Biochemist: The target is an mRNA interferase from Parcubacteria bacterium 34_609, and the starting binder is a 94-residue helical minibinder.

Target sequence: MMGYPKKGEIYLVNFDPTIGHEAKKKRPALIISNNIHNQYSPLVTVAPLSSNITKVYPFEVYVSKKSTGLNENSKIMIIQLRSVDQKRLINKIGNIEDNKIINQINKVISEHFDL

Starting binder: GKSIEELLEELEELIEEIKNADKKDKKELKKIFEKMLKTVKEVFEKVGMSEEEIEDIMEALYDIPDHVLENDEDFEEFAENILIYAEYYVKKYQ

Here is the predicted structure of the unmutated complex.
Amino acid sequence: MMGYPKKGEIYLVNFDPTIGHEAKKKRPALIISNNIHNQYSPLVTVAPLSSNITKVYPFEVYVSKKSTGLNENSKIMIIQLRSVDQKRLINKIGNIEDNKIINQINKVISEHFDL
Amino acid sequence: GKSIEELLEELEELIEEIKNADKKDKKELKKIFEKMLKTVKEVFEKVGMSEEEIEDIMEALYDIPDHVLENDEDFEEFAENILIYAEYYVKKYQ
Repeated sequence: MMGYPKKGEIYLVNFDPTIGHEAKKKRPALIISNNIHNQYSPLVTVAPLSSNITKVYPFEVYVSKKSTGLNENSKIMIIQLRSVDQKRLINKIGNIEDNKIINQINKVISEHFDL
Repeated sequence: GKSIEELLEELEELIEEIKNADKKDKKELKKIFEKMLKTVKEVFEKVGMSEEEIEDIMEALYDIPDHVLENDEDFEEFAENILIYAEYYVKKYQ
């Protein structure tokens, strides 16, 4: 059985070390790279989540805790993409399967890159 | 019907109502948020946004007010965020 992080899964990710005012510590992040890439690369592309939903920009995606399996409602900060070594992934803590949310994520990514 | 400019002015007035509201009066705050959401939906319609895209955006926006009210979060910041949505999509569709 081959285990690899899959697109749509949410992992607790270790973003340390950081510099200055950069986000520290462990944060939830969504796997957004495709599964062919995820299976064969030591790197995956992730988008961090935040439970601070008082301000959600139109280029971010709001997700309810019901839709993610997380303990809190969150926003996905899509444009804060980061390529990380898979060793930074601590454990799976959620997943997004709702096609409406997946389509919203894809739309934000596409608009960001003018695709 | 109201112009996009009139709708944006209405959102700014509702933000002022939030700023002046009794922060303990959650029922009043919720009514103001509901008016703001109705107004921003009209902006989306007037710029020609599809019914499906409007539904997706509004579903997310309707979910947040209860969170803000239940957790005593910054009501003014949320209200200003609704105006950001209106301004962003006016720019995007023009």

What is the site like?

Structural biologist: Binder helices 3 and 4 cover a target loop running from Ile53 to Pro58, and the nearby strand residue Tyr62. Alongside, a target helix offers charged partners: Lys100, Lys107 and Glu111. All the structures and binding outcomes here are computed, not measured. Each mutant is built on and compared with the best design so far, the template.

Biochemist: Take H67E with I84E. Is predicted binding up, down or flat?

Structural biologist: Sharply down. In the template, binder His67 rests against target Ile53, and binder Ile84 against target Tyr57 and Pro58. Both substitutions bring charge to largely nonpolar contacts, but the mutant has no reliable docking, so the cause is uncertain.

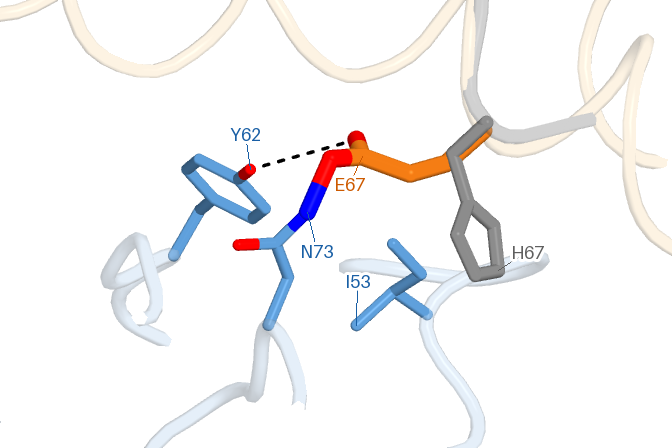
H67E near target Ile53, Tyr62 and Asn73, with the old side chain gray, the new one orange and target residues blue. Here and below, any dashes link polar atoms that lie close in one sampled model; the text goes by what most predictions agree on, which may be fewer bonds.

Biochemist: What is the expected outcome of E45K with Y85N?

Structural biologist: Probably diminished binding, with no dependable pose. Binder Glu45 has no lasting target contact, but binder Tyr85 lies across target Val56, Tyr57 and Pro58 and hydrogen-bonds to the Val56 backbone. Asparagine is probably too short to do both jobs.

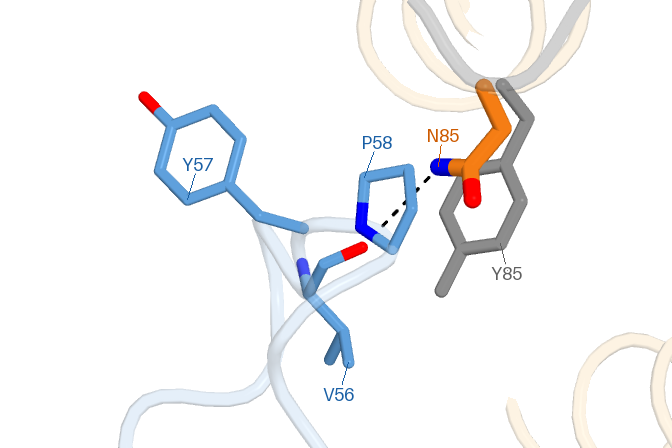
Y85N beside target Val56, Tyr57 and Pro58.

Biochemist: Is L61K with I84E an upgrade or a downgrade?

Structural biologist: A large predicted downgrade. Binder Leu61 makes no regular contact with the target, while Ile84 leans on the target loop. Two hydrophobic side chains become charged, and without a trustworthy complex I cannot apportion the loss.

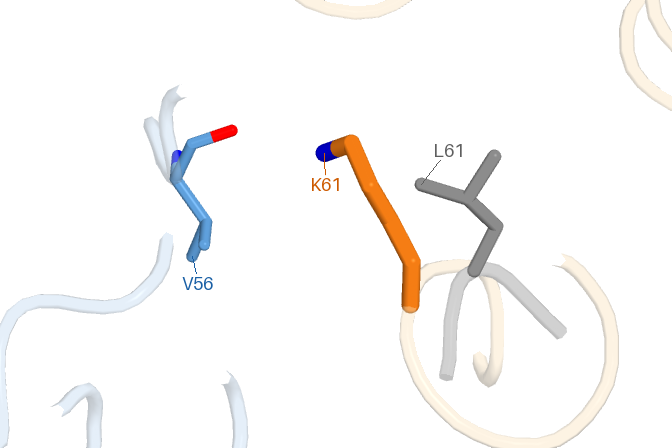
L61K overlaid on the template's pose, near target Val56.

Biochemist: Does E53Y with E59Q favour binding or disfavour it?

Structural biologist: It strongly disfavours it in the prediction. Binder Glu53 and Glu59 form salt bridges with target Lys107 and Lys100, respectively. Neutral replacements cannot pair charges, which may be why the mutant finds no convincing placement.

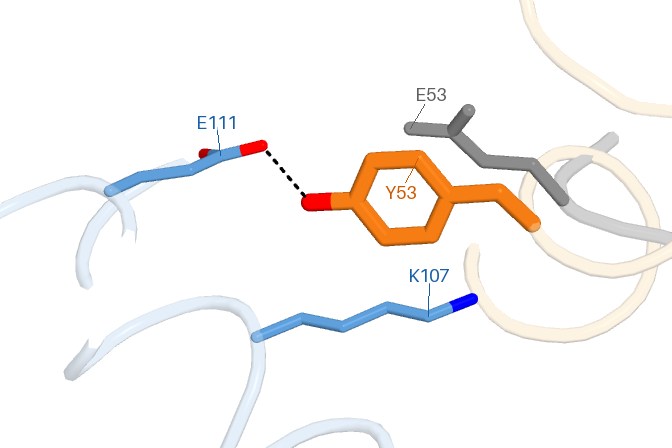
E53Y near target Lys107 and Glu111.

Biochemist: Which way does binding go with E28L, L61K and V90T?

Structural biologist: Far down, as modelled, and the docking is uncertain. None of these binder residues holds a consistent target contact in the template, so the contacts don't explain it.

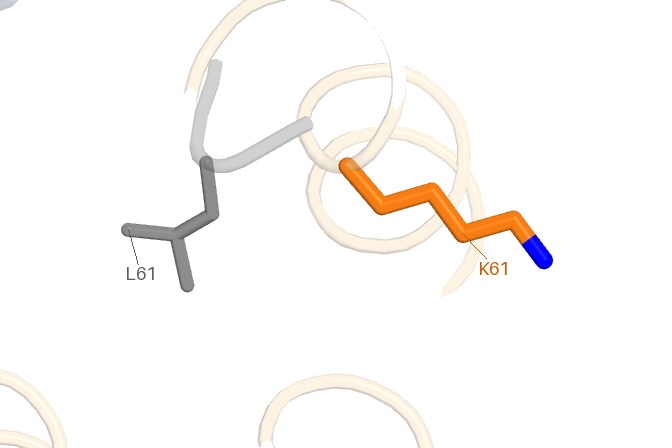
L61K overlaid on the template's pose, with no target residue close enough to draw.

Biochemist: What should we expect from E59W with Y85V?

Structural biologist: Probably much weaker binding, with no settled pose. Tryptophan cannot keep binder Glu59's salt bridge to target Lys100. Valine is hydrophobic, but lacks the reach and hydroxyl that binder Tyr85 offers the target loop. Either could matter.

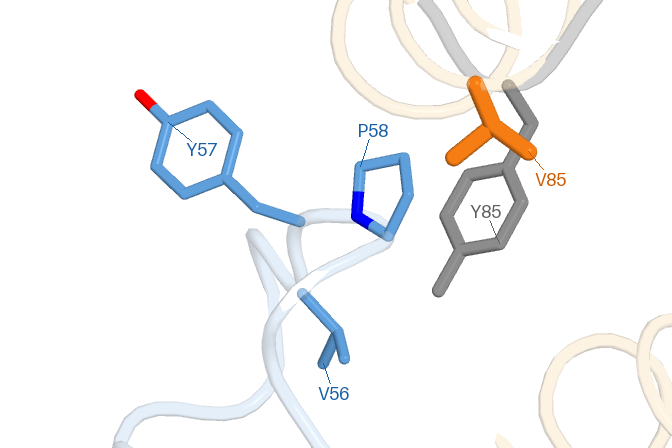
Y85V beside target Val56, Tyr57 and Pro58.

Biochemist: Upgrade or downgrade for D74T with E77L?

Structural biologist: A steep computed downgrade, without a credible docking. Binder Asp74 only grazes target Thr54, while binder Glu77 lies against target Thr54 and Lys55. Removing two acids beside a lysine and a hydroxyl may spoil a polar match.

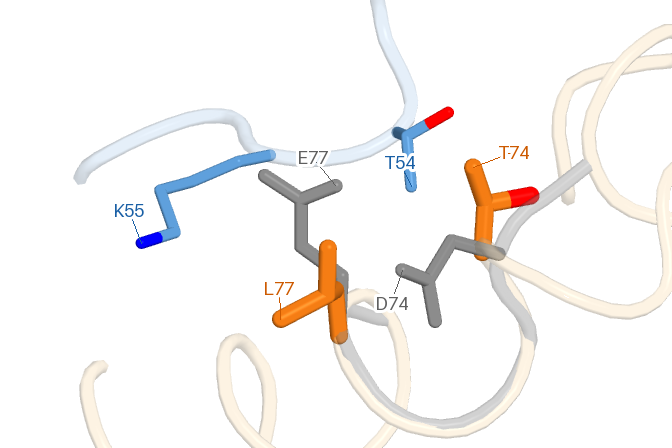
E77L and D74T overlaid on the template's pose, near target Thr54 and Lys55.

Biochemist: How does binding respond to H67E, N71K and I84E together?

Structural biologist: It is predicted to be disfavoured. Binder Asn71 has no stable target contact, while His67 and Ile84 flank the target loop. The loss is milder than for the two glutamates alone, but neither mutant docks reliably, so I can't say what the lysine contributes.

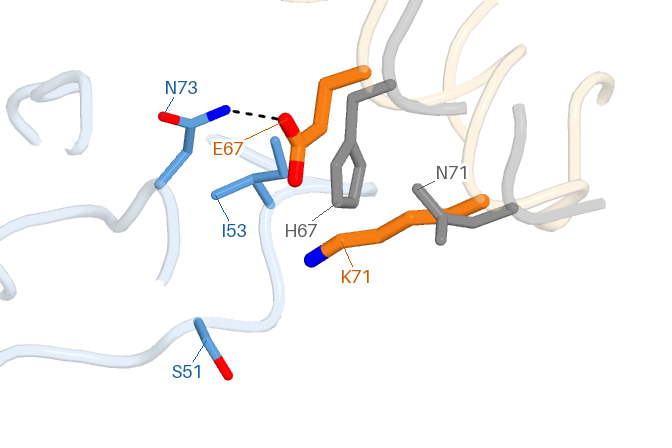
H67E and N71K near target Ser51, Ile53 and Asn73.

Biochemist: Up, down or flat for E55L, A60V and N81L?

Structural biologist: Well down in the prediction, with the pose unresolved. Binder Glu55 merely brushes target Lys100, and binder Ala60 sits against target Tyr62, where valine could crowd. Binder Asn81 contacts target Lys55 and hydrogen-bonds to the Val56 backbone, a bond leucine's side chain cannot make. The effects aren't separable.

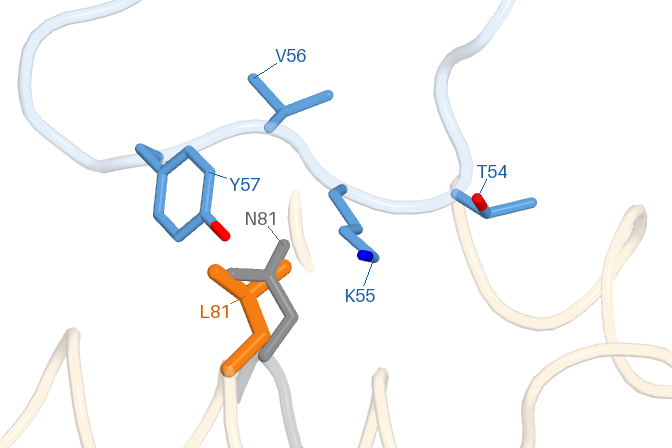
N81L beside target Thr54, Lys55, Val56 and Tyr57.

Biochemist: What is the likely result of F78T with Y85N?

Structural biologist: Probably diminished binding, again with no firm placement. Binder Phe78 hardly reaches target Thr54, whereas Tyr85 spreads across the target loop. Every mutant that shrinks Tyr85 loses ground, which suggests it matters, although each carries a second substitution.

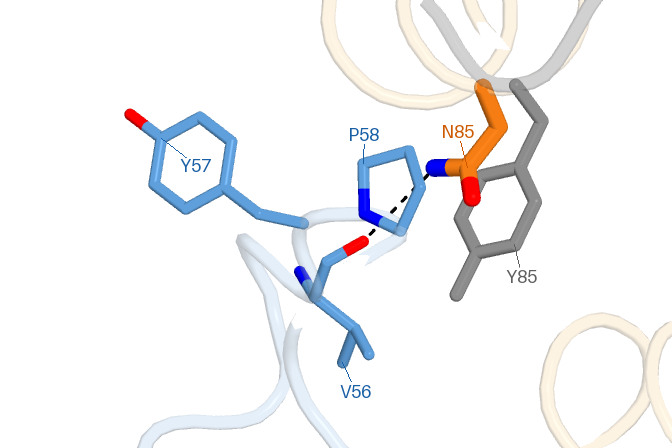
Y85N against target Val56, Tyr57 and Pro58.

Biochemist: Are D56T, E59I and E77L an upgrade or a downgrade?

Structural biologist: A major predicted downgrade, and no clear complex emerges. Binder Asp56 and Glu59 both pair with target Lys100, and binder Glu77 adjoins target Lys55. Stripping these acids plausibly weakens the attraction to a lysine-rich surface.

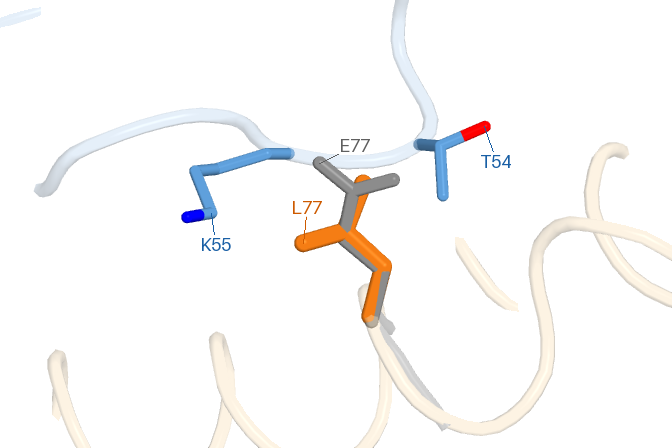
E77L overlaid on the template's pose, near target Thr54 and Lys55.

Biochemist: Does E9K with P65M favour binding or disfavour it?

Structural biologist: It strongly favours it in the prediction. The contacts don't explain why: neither position engages the target steadily, before or after. Binder Glu59 even loses its salt bridge to target Lys100, and binder Asp63 its hydrogen bond to target Tyr62. Proline disrupts helical hydrogen bonding, so methionine may steady helix 3, but that is inference, and E9K could contribute. This mutant becomes the template, carrying both substitutions forward.

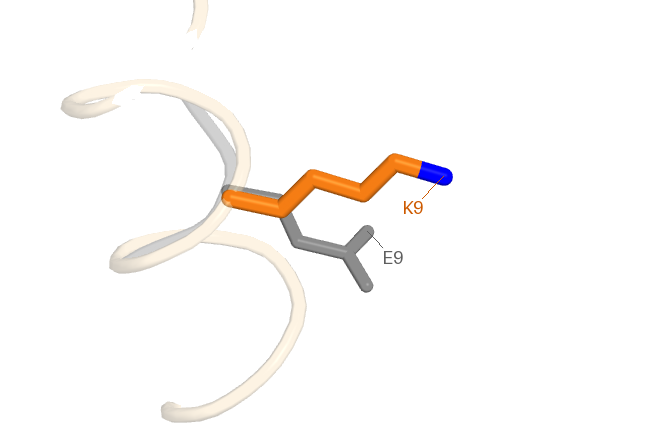
E9K, with no target residue close enough to draw.

Biochemist: On that template, where do E53I, I64E and I84W take binding?

Structural biologist: Far down, by prediction, with no dependable docking. Binder Glu53 gives up the charge that pairs with target Lys107. Binder Ile64 nestles against target Val56 and Tyr62, probably a poor place for a carboxylate, and tryptophan at binder position 84 may crowd target Tyr57 and Pro58.

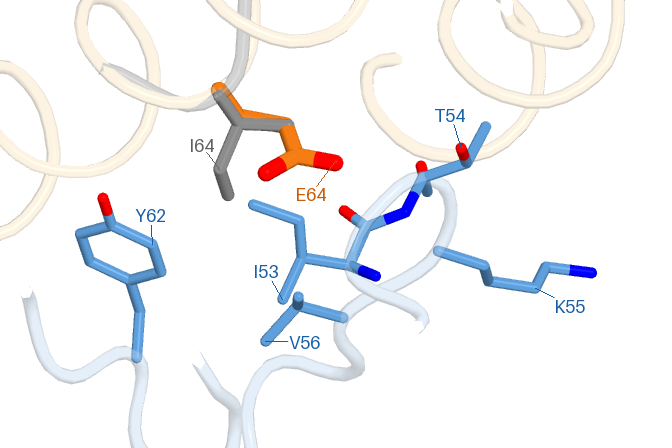
I64E overlaid on the template's pose, among target Ile53, Thr54, Lys55, Val56 and Tyr62.

Biochemist: What is expected of E53R, E77S and F78M?

Structural biologist: Probably unchanged binding, so the template stays. Binder Arg53 trades the salt bridge with target Lys107 for one with target Glu111, while still lying along Lys107. Binder Ser77 only skims target Thr54 and Lys55, and Met78, like the phenylalanine, scarcely meets Thr54. Binder Lys92 loses its pairing with target Glu111, but binder Tyr89 gains a hydrogen bond there and Glu59 regains target Lys100. The gains and losses may cancel.

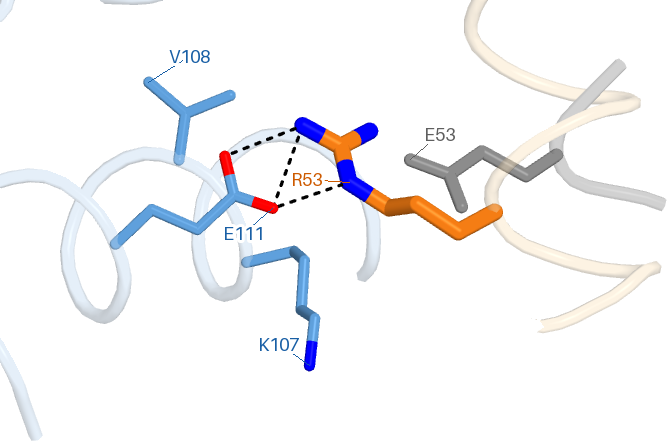
E53R near target Lys107, Val108 and Glu111.

Biochemist: Upgrade or downgrade for E53K, A60M and D63E?

Structural biologist: A predicted downgrade. Binder Met60 keeps alanine's contact with target Tyr62, and binder Glu63 adds a hydrogen bond to that tyrosine. But binder Lys53 loses the salt bridge to target Lys107 and, unlike arginine, finds no other partner. That may be the cost, though it isn't isolated.

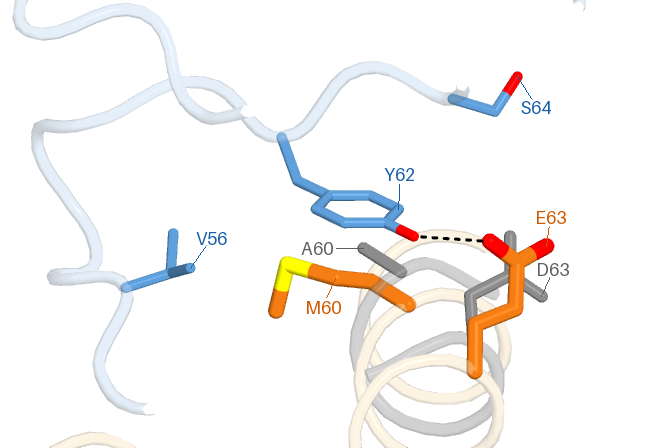
D63E and A60M near target Val56, Tyr62 and Ser64.

Biochemist: Does H67E with I84E favour or disfavour binding on this template?

Structural biologist: It disfavours it, as modelled, though there is now a pose to inspect. Binder Glu67 stays against target Ile53 and adds a hydrogen bond to target Asn73. Binder Glu84 forms a salt bridge with target Lys55 but abandons isoleucine's contacts with Tyr57 and Pro58, and binder Tyr85 also slips off target Tyr57. The new polar bonds may not repay the lost packing.

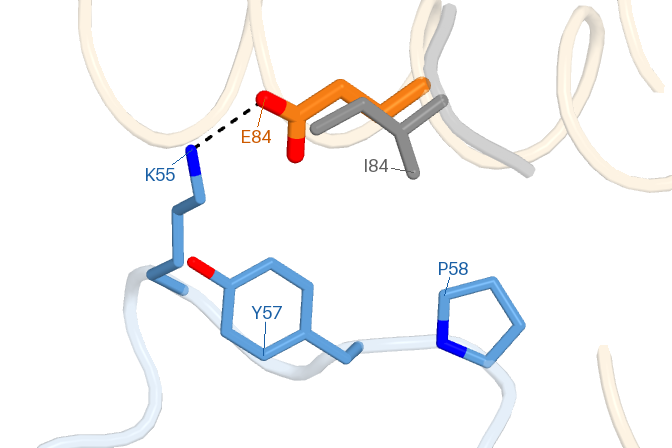
I84E beside target Lys55, Tyr57 and Pro58.

Biochemist: Up, down or flat with E77W and Y88S?

Structural biologist: Steeply down in the prediction, with no reliable arrangement. Tryptophan replaces binder Glu77 with a bulky ring beside target Thr54 and Lys55, while serine removes the ring that binder Tyr88 lays against target Pro58. Crowding and lost packing are both plausible.

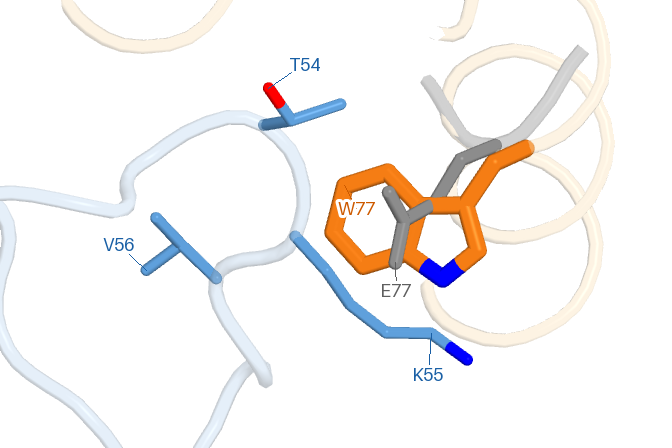
E77W overlaid on the template's pose, near target Thr54, Lys55 and Val56.

Biochemist: What is the expected outcome of L61K, H67E and I84E together?

Structural biologist: Probably improved binding, and this becomes the template. Binder Glu67 again contacts target Ile53 and hydrogen-bonds to Asn73. Binder Glu84 now pairs with target Lys55 while also resting against Tyr57. Binder Glu77 gains a hydrogen bond to target Thr54 as binder Glu73 loses one, and binder Tyr85 adds one to the target's Tyr57 backbone.

Only L61K separates this from the two-glutamate mutant on the same template, so the lysine makes the difference in this setting. It just grazes target Val56, so its effect may be indirect, perhaps adjusting how the helices sit.

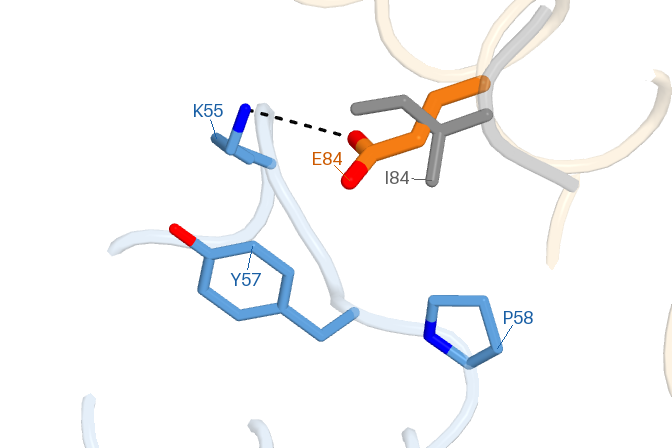
I84E alongside target Lys55, Tyr57 and Pro58.

Biochemist: Which design is best overall?

Structural biologist: That last one, with E9K, L61K, P65M, H67E and I84E. It is predicted to bind far better than the starting binder, and its interface is modelled with confidence.

Final binder: GKSIEELLKELEELIEEIKNADKKDKKELKKIFEKMLKTVKEVFEKVGMSEEEIEDIMEAKYDIMDEVLENDEDFEEFAENILEYAEYYVKKYQ

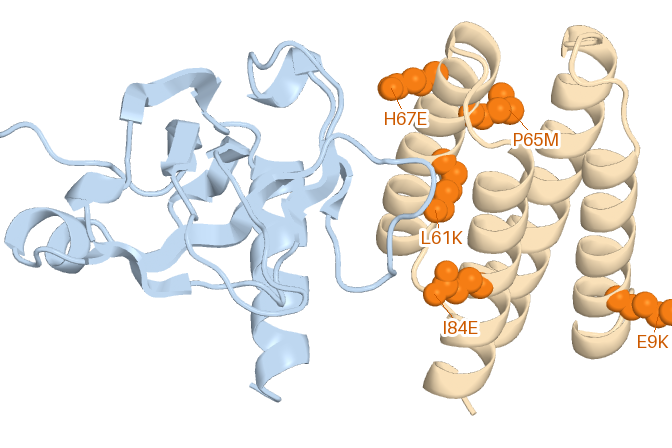
The whole final complex, with the target pale blue, the binder pale orange and side chains that differ from the start as orange spheres.

Biochemist: So what does this target want from a binder?

Structural biologist: The predictions favour a nonpolar centre with polar partners around it. Binder Tyr85 covers target Val56 to Pro58 and bonds to their backbone, as does the amide of binder Asn81 at Val56. Binder Tyr88 and Tyr89 add rings against target Pro58, while a small Ala60 and hydrophobic Ile64 meet target Tyr62.

Around them, binder acids face target lysines: Glu53 with Lys107, Asp56 and Glu59 with Lys100, and Glu77 and Glu84 with Lys55. Binder Lys92 answers target Glu111. Glutamates at binder positions 67 and 84 pay off only alongside Lys61, in the background carrying Lys9 and Met65, so positions with little or no target contact deserve attention too.

The predictions argue against shrinking Tyr85 or Tyr88, charging position 64, or trading the lysine-facing acids for hydrophobic residues. Since those substitutions all come in combinations, each warning is an inference.